User: The surface this nanobody covers is a mostly helical patch on the large ribosomal subunit protein uL22 from Fokinia.

Target: MQNKIAVAKSAPIKTSAFKASLVLSLVRGLDVHAALLQLQFSRKKIAYDVHKLVRSAIANAEHNCNMDVDRLYISKILVNHAFYLKRFMPRAKGRANRIMKPFSRICLELSERQI

Starting nanobody: QVQLVESGGGSVQAGGSLRLSCAASGQLSSDYVIGWFRQAPGKEREGVAALDLGLRFPYYADSVKGRFTVSLDNAKNTVYLQMNSLKPEDTALYYCAAMRRDRFRYFYAEEYDYWGQGTQVTVSA

Modelled complex:
Amino acid sequence: MQNKIAVAKSAPIKTSAFKASLVLSLVRGLDVHAALLQLQFSRKKIAYDVHKLVRSAIANAEHNCNMDVDRLYISKILVNHAFYLKRFMPRAKGRANRIMKPFSRICLELSERQI
Amino acid sequence: QVQLVESGGGSVQAGGSLRLSCAASGQLSSDYVIGWFRQAPGKEREGVAALDLGLRFPYYADSVKGRFTVSLDNAKNTVYLQMNSLKPEDTALYYCAAMRRDRFRYFYAEEYDYWGQGTQVTVSA
């Protein structure tokens, strides 16, 4: 018995893992159609990135894994820290301040619901 | 460059049906989303349906879910909006619009780059 899984990974996204995890919780376990709709109404900027990733995963599932789009759901979605982008912020007194901007990477898996 | 022309509007009694057409004169591809919007007098333009051409997946506003259906005829380069069980509150000027899929908010009119002229739908009690 084959259990097909379609995987998609995002490019690094400018967000903390914590902020991203809140949006991911909204869509975890949903059918892909419900997940895409939920993301349309989210106010968070990263909802765009998640929506784009889900669309990419659906295309992969259909074309590369021969899965039925109507039965797809988000079986796994998680976020990990990717890196920090270090920035100098010039100050009026000639000092520079180092700012760390977090970047995260999202990985999701789509599975088919049985029956 | 995409040009859109709506047709199929008209008058119908409550409970009736109409099918709107959105004919494109440019190349529609899997990179576009086609949206249907409506505007009643004195109200803001609201999204009613959208079709993601890449996924061939439709989206519907709650007010029309179960009554309206959007579809694509590739051969005619035309998107249809089938409106069933029409109510007087569906009376509005209906527009089709197009945006590229790299945009996100399918029900936000400001996200759409190309617009038709609109076709009037009137539903009498």

How do they meet?

Expert: The binder's CDR2 lies against target H33, L36, R55 and I58, while CDR3 reaches target L39, Q40, S42, A47, Y48, H51 and R55. Numbering runs sequentially along each chain, not by an antibody scheme. All structures and outcomes here are computed, not measured.

User: The first step is D52E+R101F in the binder. D52 in CDR2 forms a salt bridge with target R55, and R101 in CDR3 packs against that arginine and hydrogen-bonds to it through the backbone. What happens?

Expert: The predicted effect is strongly positive, making this the incumbent, the best design so far. E52 keeps the salt bridge and adds packing on target R55, which F101 also touches. Binder Y59 gains target Q40 and a hydrogen bond to H51, and binder F107 reaches target L37. Glutamate's longer reach may help, but neither replacement can be credited alone.

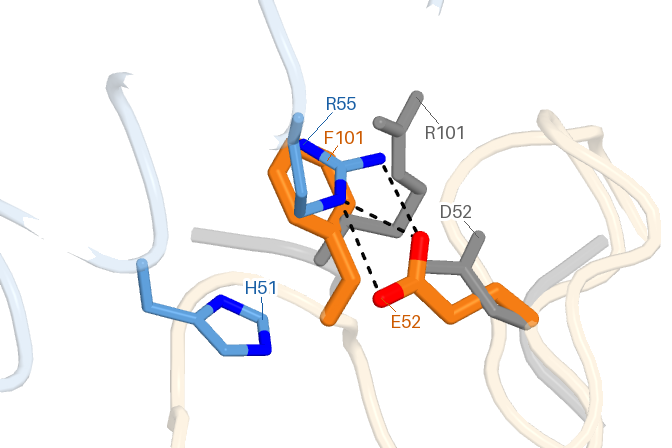
D52E+R101F near target H51 and R55, with old side chains gray, new ones orange and target residues blue. The close-ups each come from a single predicted structure, whose polar contacts are dashed; the description keeps to bonds found in a majority of the models.

User: What about G54D+F57I in CDR2? G54 has no steady contact, while F57 now lies against target V32, H33, L36, I58 and V69.

Expert: It scores above the incumbent, and both replacements carry forward. D54 only grazes target R55, and I57 touches just target L36. Binder F104 regains packing on target Q40 that it loses in the first step. A smaller residue at 57 may let the loops settle, though the contacts don't clearly explain the gain.

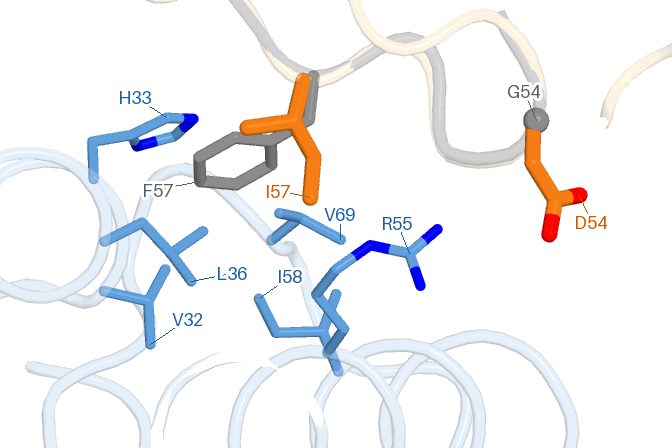
G54D+F57I with target H33, L36, R55 and I58.

User: And F104Y+F107L in CDR3? F104 packs against target Q40, A47, Y48 and H51, with a backbone hydrogen bond to Q40. F107 rests on target L37 and F41.

Expert: This is predicted to weaken binding greatly. Y104 keeps the backbone bond but packs only on target Y48, while L107 holds target F41 and loses L37. The added hydroxyl may fit poorly, and leucine offers less surface than a ring.

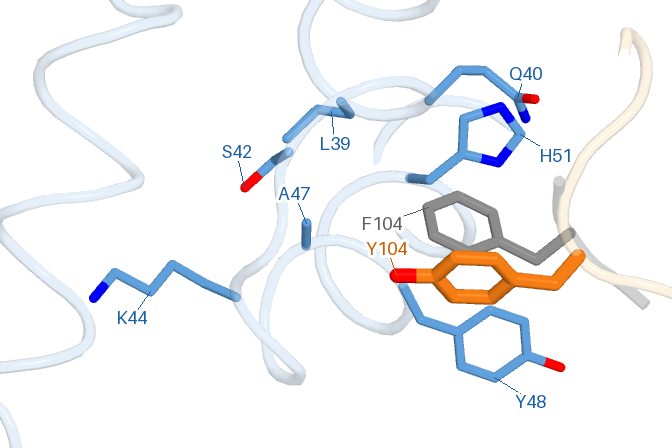
F104Y with target Q40, A47, Y48 and H51.

User: Next is P58I+Y59D in CDR2. P58 touches target H33. Y59 spans target L36, L37 and Q40 and hydrogen-bonds to H51.

Expert: The pair scores far below the incumbent, and no reliable pose emerges. Aspartate would put a charge beside the target's leucines, and losing proline could loosen the loop.

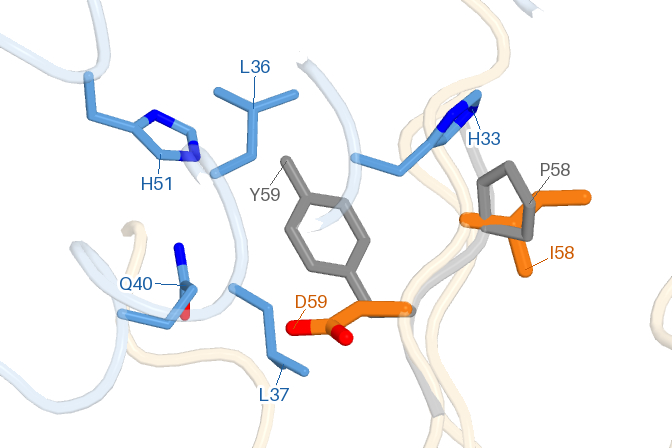
P58I+Y59D laid onto the earlier pose, with target H33, L36, L37, Q40 and H51.

User: How does P58Y+Y106L fare? P58 sits on target H33, and Y106 in CDR3 packs against target Q40 and H51, its backbone bonded to Q40.

Expert: It is computed to be highly unfavorable. Y58 keeps target H33 and adds a hydrogen bond to target D70, and binder D54 gains a salt bridge to target R55. L106 keeps target Q40 but loses H51. The new polar contacts apparently cannot make up for losing the proline, the aromatic ring or both.

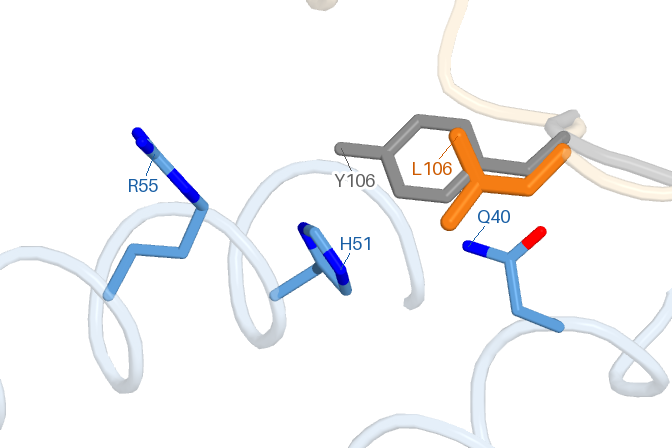
Y106L with target Q40, H51 and R55.

User: Take Y59M+F104Y. Both original rings contact target Q40 and H51, Y59 from CDR2 and F104 from CDR3.

Expert: The predicted effect is strongly negative, with the binder's placement uncertain. Methionine cannot reproduce tyrosine's hydroxyl bond to target H51. F104Y again appears in a large drop, which casts suspicion on it without isolating it.

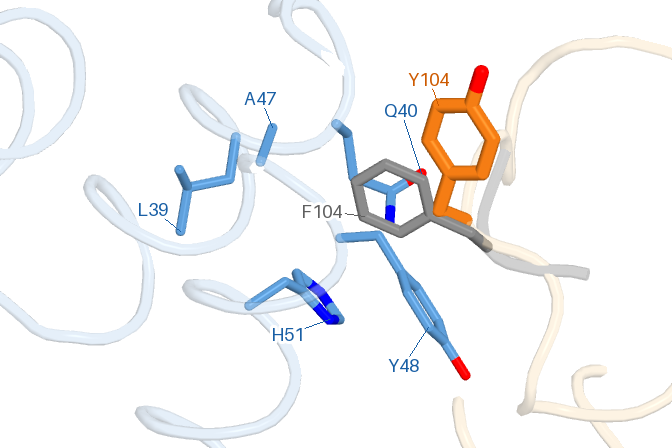
F104Y laid onto the earlier pose, with target Q40, A47, Y48 and H51.

User: What of Y59F+F101L? Y59 has its hydrogen bond to target H51 and its packing on L36, L37 and Q40. F101 leans on target R55.

Expert: That falls far below the incumbent in the predictions. F59 keeps the target's leucines but loses Q40 and H51, while L101 still touches target R55. Binder Y106 also loses target H51, and binder F107 loses target L37, although binder D54 gains a salt bridge to target R55. The hydroxyl at 59 may help position both loops, though F101L could share the blame.

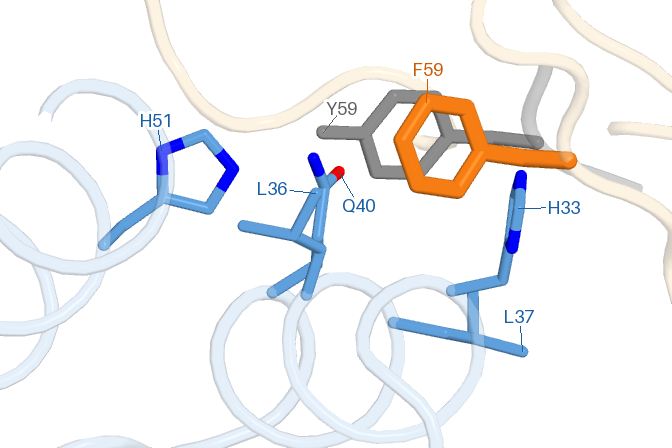
Y59F with target L36, L37, Q40 and H51.

User: Now L55F+Y106F. The binder's L55 in CDR2 packs on target R55, I58 and A59, and Y106 contacts target Q40 and H51.

Expert: Binding is predicted to weaken sharply, and the complex has no dependable pose. Phenylalanine may be too bulky against that target helix, or the hydroxyl at 106 may matter.

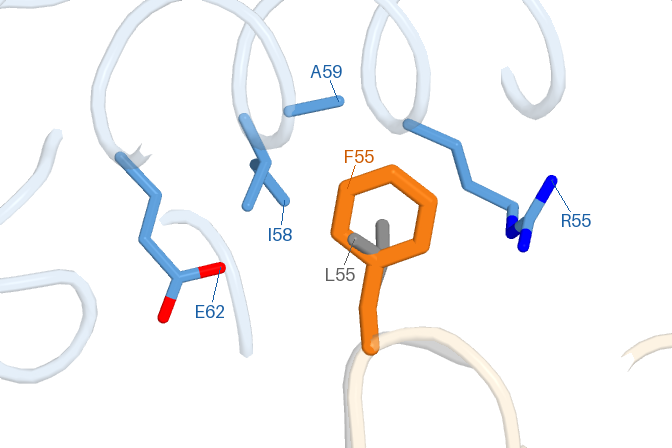
L55F laid onto the earlier pose, with target R55, I58, A59 and E62.

User: What does D54S+F101R do? D54 only brushes target R55, and F101 packs against it.

Expert: It is computed to be favorable and becomes the incumbent. S54 still just brushes target R55, and the restored R101 packs against that arginine despite their like charges. The contacts don't explain the gain. It does suggest that the first step's benefit owes more to D52E than to removing the binder's arginine.

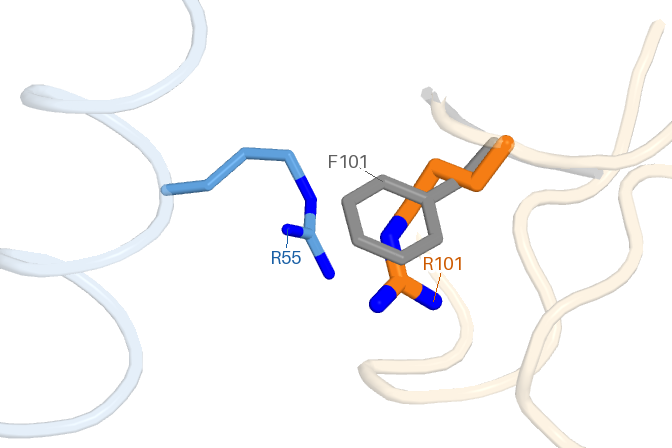
F101R beside target R55.

User: Consider I57L+F104I. I57 touches target L36, and F104 lies among target Q40, A47, Y48 and H51.

Expert: This scores far below the incumbent and yields no trustworthy pose. Both replacements stay hydrophobic, so shape is the likely issue. Isoleucine lacks the flat face that phenylalanine presents to target Y48 and H51, and leucine branches differently at 57.

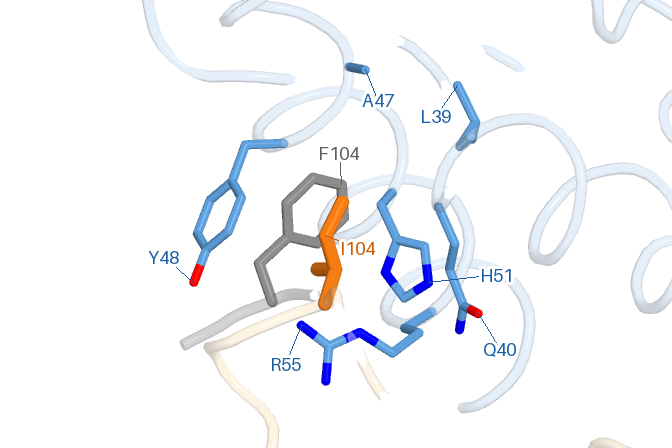
F104I with target Q40, A47, Y48 and H51.

User: And L55W+I57V? The binder's L55 now rests on target R55 and A59, and I57 on target L36.

Expert: The predicted effect is heavily negative, and the pose is unresolved. As with phenylalanine, a large ring at 55 may crowd the helix, while valine may fall short of target L36.

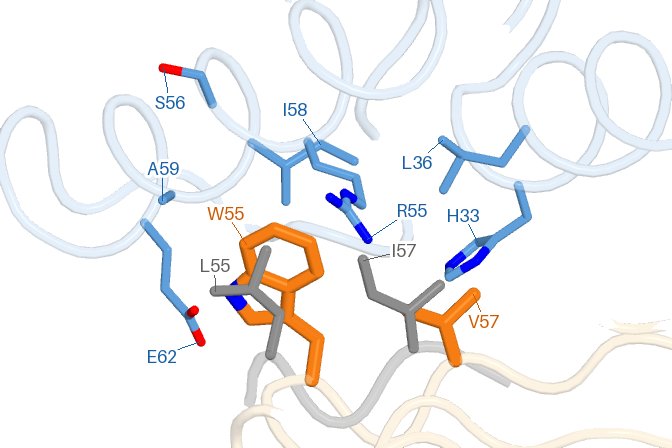
L55W+I57V with target L36, R55, I58 and A59.

User: How about Y59K+R101Q? Y59 bridges the target's leucines, Q40 and H51, and R101 lies against target R55.

Expert: It is computed to be very unfavorable, with no settled placement. Lysine would replace a ring with a flexible, charged chain beside hydrophobic residues, a plausible cause of the drop.

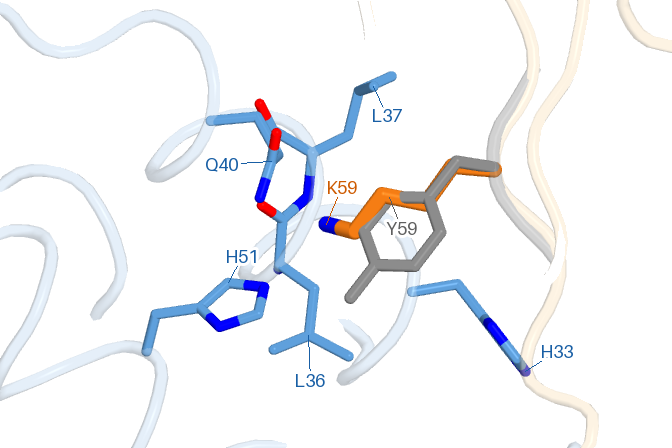
Y59K laid onto the earlier pose, with target L36, L37, Q40 and H51.

User: Then R101Q+Y106K, where R101 contacts target R55 and Y106 contacts target Q40 and H51?

Expert: It scores below the incumbent, though less steeply. Q101 packs on target R55 without the charge repulsion, and binder S54 gains a hydrogen bond there. K106 keeps target Q40 but, like leucine, loses H51, which may be the cost. Since a pose survives with Q101 here, Y59K looks the likelier culprit in the previous step.

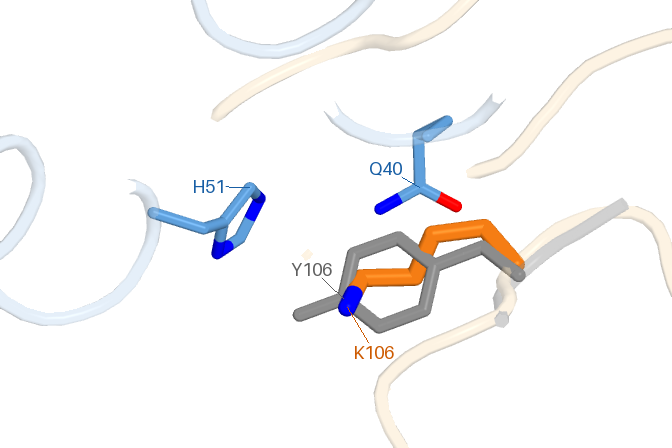
Y106K with target Q40 and H51.

User: What follows from R101G+R105E? R101 packs on target R55, and R105 in CDR3 hydrogen-bonds to the backbone of target Q40 and S42.

Expert: A large weakening of binding is predicted, without a reliable pose. Arginine can donate hydrogen bonds to backbone carbonyls where a helix ends, and glutamate cannot. Glycine at 101 also removes packing and may loosen CDR3.

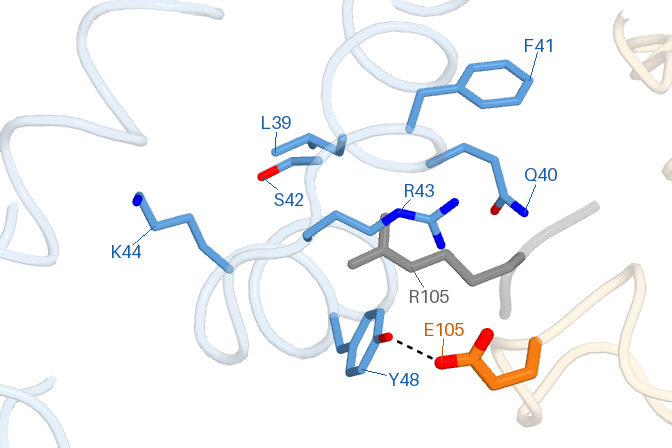
R105E with target L39, Q40, F41 and S42.

User: And S54E+R105S? S54 makes only glancing contact with target R55, while R105 holds the target backbone at Q40 and S42.

Expert: The predicted effect is strongly negative. E54 forms a salt bridge with target R55, but S105 scarcely reaches target Q40. Serine is probably too short to make arginine's backbone bonds, and the new salt bridge does not rescue the pair.

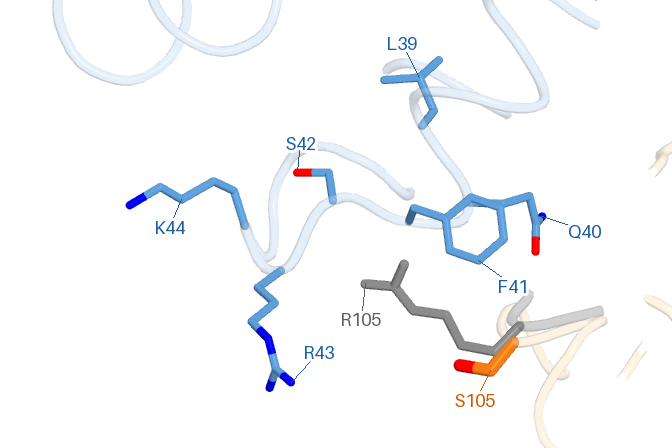
R105S with target Q40, F41 and S42.

User: What about P58L+R105G, with P58 on target H33 and R105 bonded to the target backbone?

Expert: It scores far below the incumbent, and its position on the target is uncertain. Glycine has no side chain to make those bonds, and leucine gives up proline's backbone restraint. Either could account for the drop.

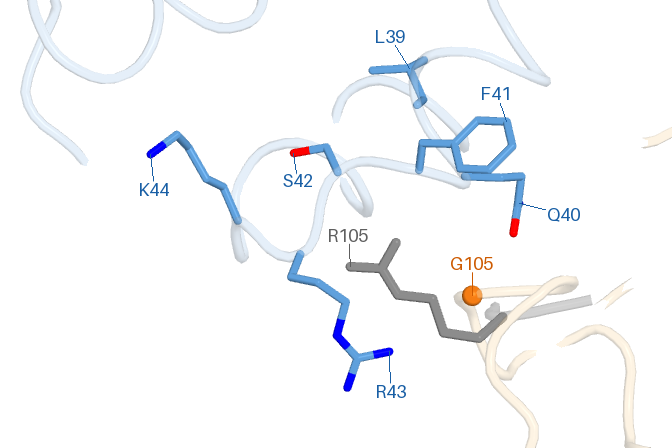
R105G with target Q40, F41 and S42.

User: Which design comes out best, and what does this target want?

Expert: The best is the incumbent from step nine, which carries D52E+G54S+F57I relative to the start. It scores far above the starting nanobody and has a confidently predicted interface.

Final nanobody: QVQLVESGGGSVQAGGSLRLSCAASGQLSSDYVIGWFRQAPGKEREGVAALELSLRIPYYADSVKGRFTVSLDNAKNTVYLQMNSLKPEDTALYYCAAMRRDRFRYFYAEEYDYWGQGTQVTVSA

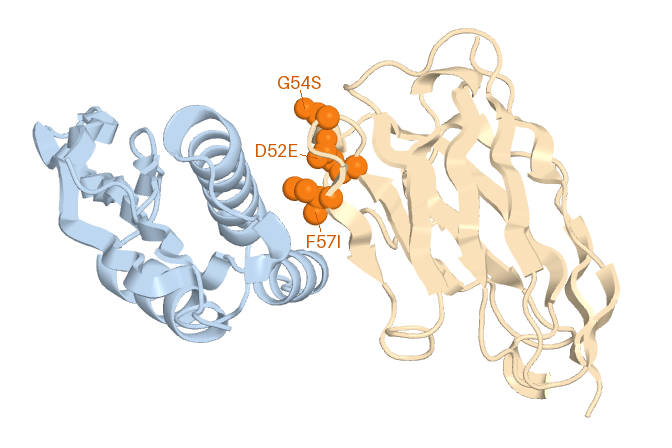
The whole final complex, with the target pale blue, the binder pale orange and side chains that differ from the start as orange spheres.

Expert: The predictions favor a binder that gathers aromatic rings around target Q40 and H51. That means tyrosine at 59, covering the target's leucines and hydrogen-bonding to H51, phenylalanine at 104 against target A47 and Y48, and tyrosine at 106. Phenylalanine at 107 covers target L37 and F41, and a long hydrogen-bond donor, arginine at 105, holds the target backbone at Q40 and S42.

In CDR2 they favor glutamate at 52 to pair with target R55, leucine at 55, isoleucine at 57 against target L36, and proline at 58 against target H33. Positions 54 and 101 appear more tolerant, with serine and arginine the best combination seen.

They disfavor large rings at binder position 55, charges at 59, removing the hydroxyl at 59 or adding one at 104, and short or acidic residues at 105. An extra salt bridge from 54 to target R55 never offsets losses elsewhere. Because replacements come in pairs throughout, each single-position preference remains an inference.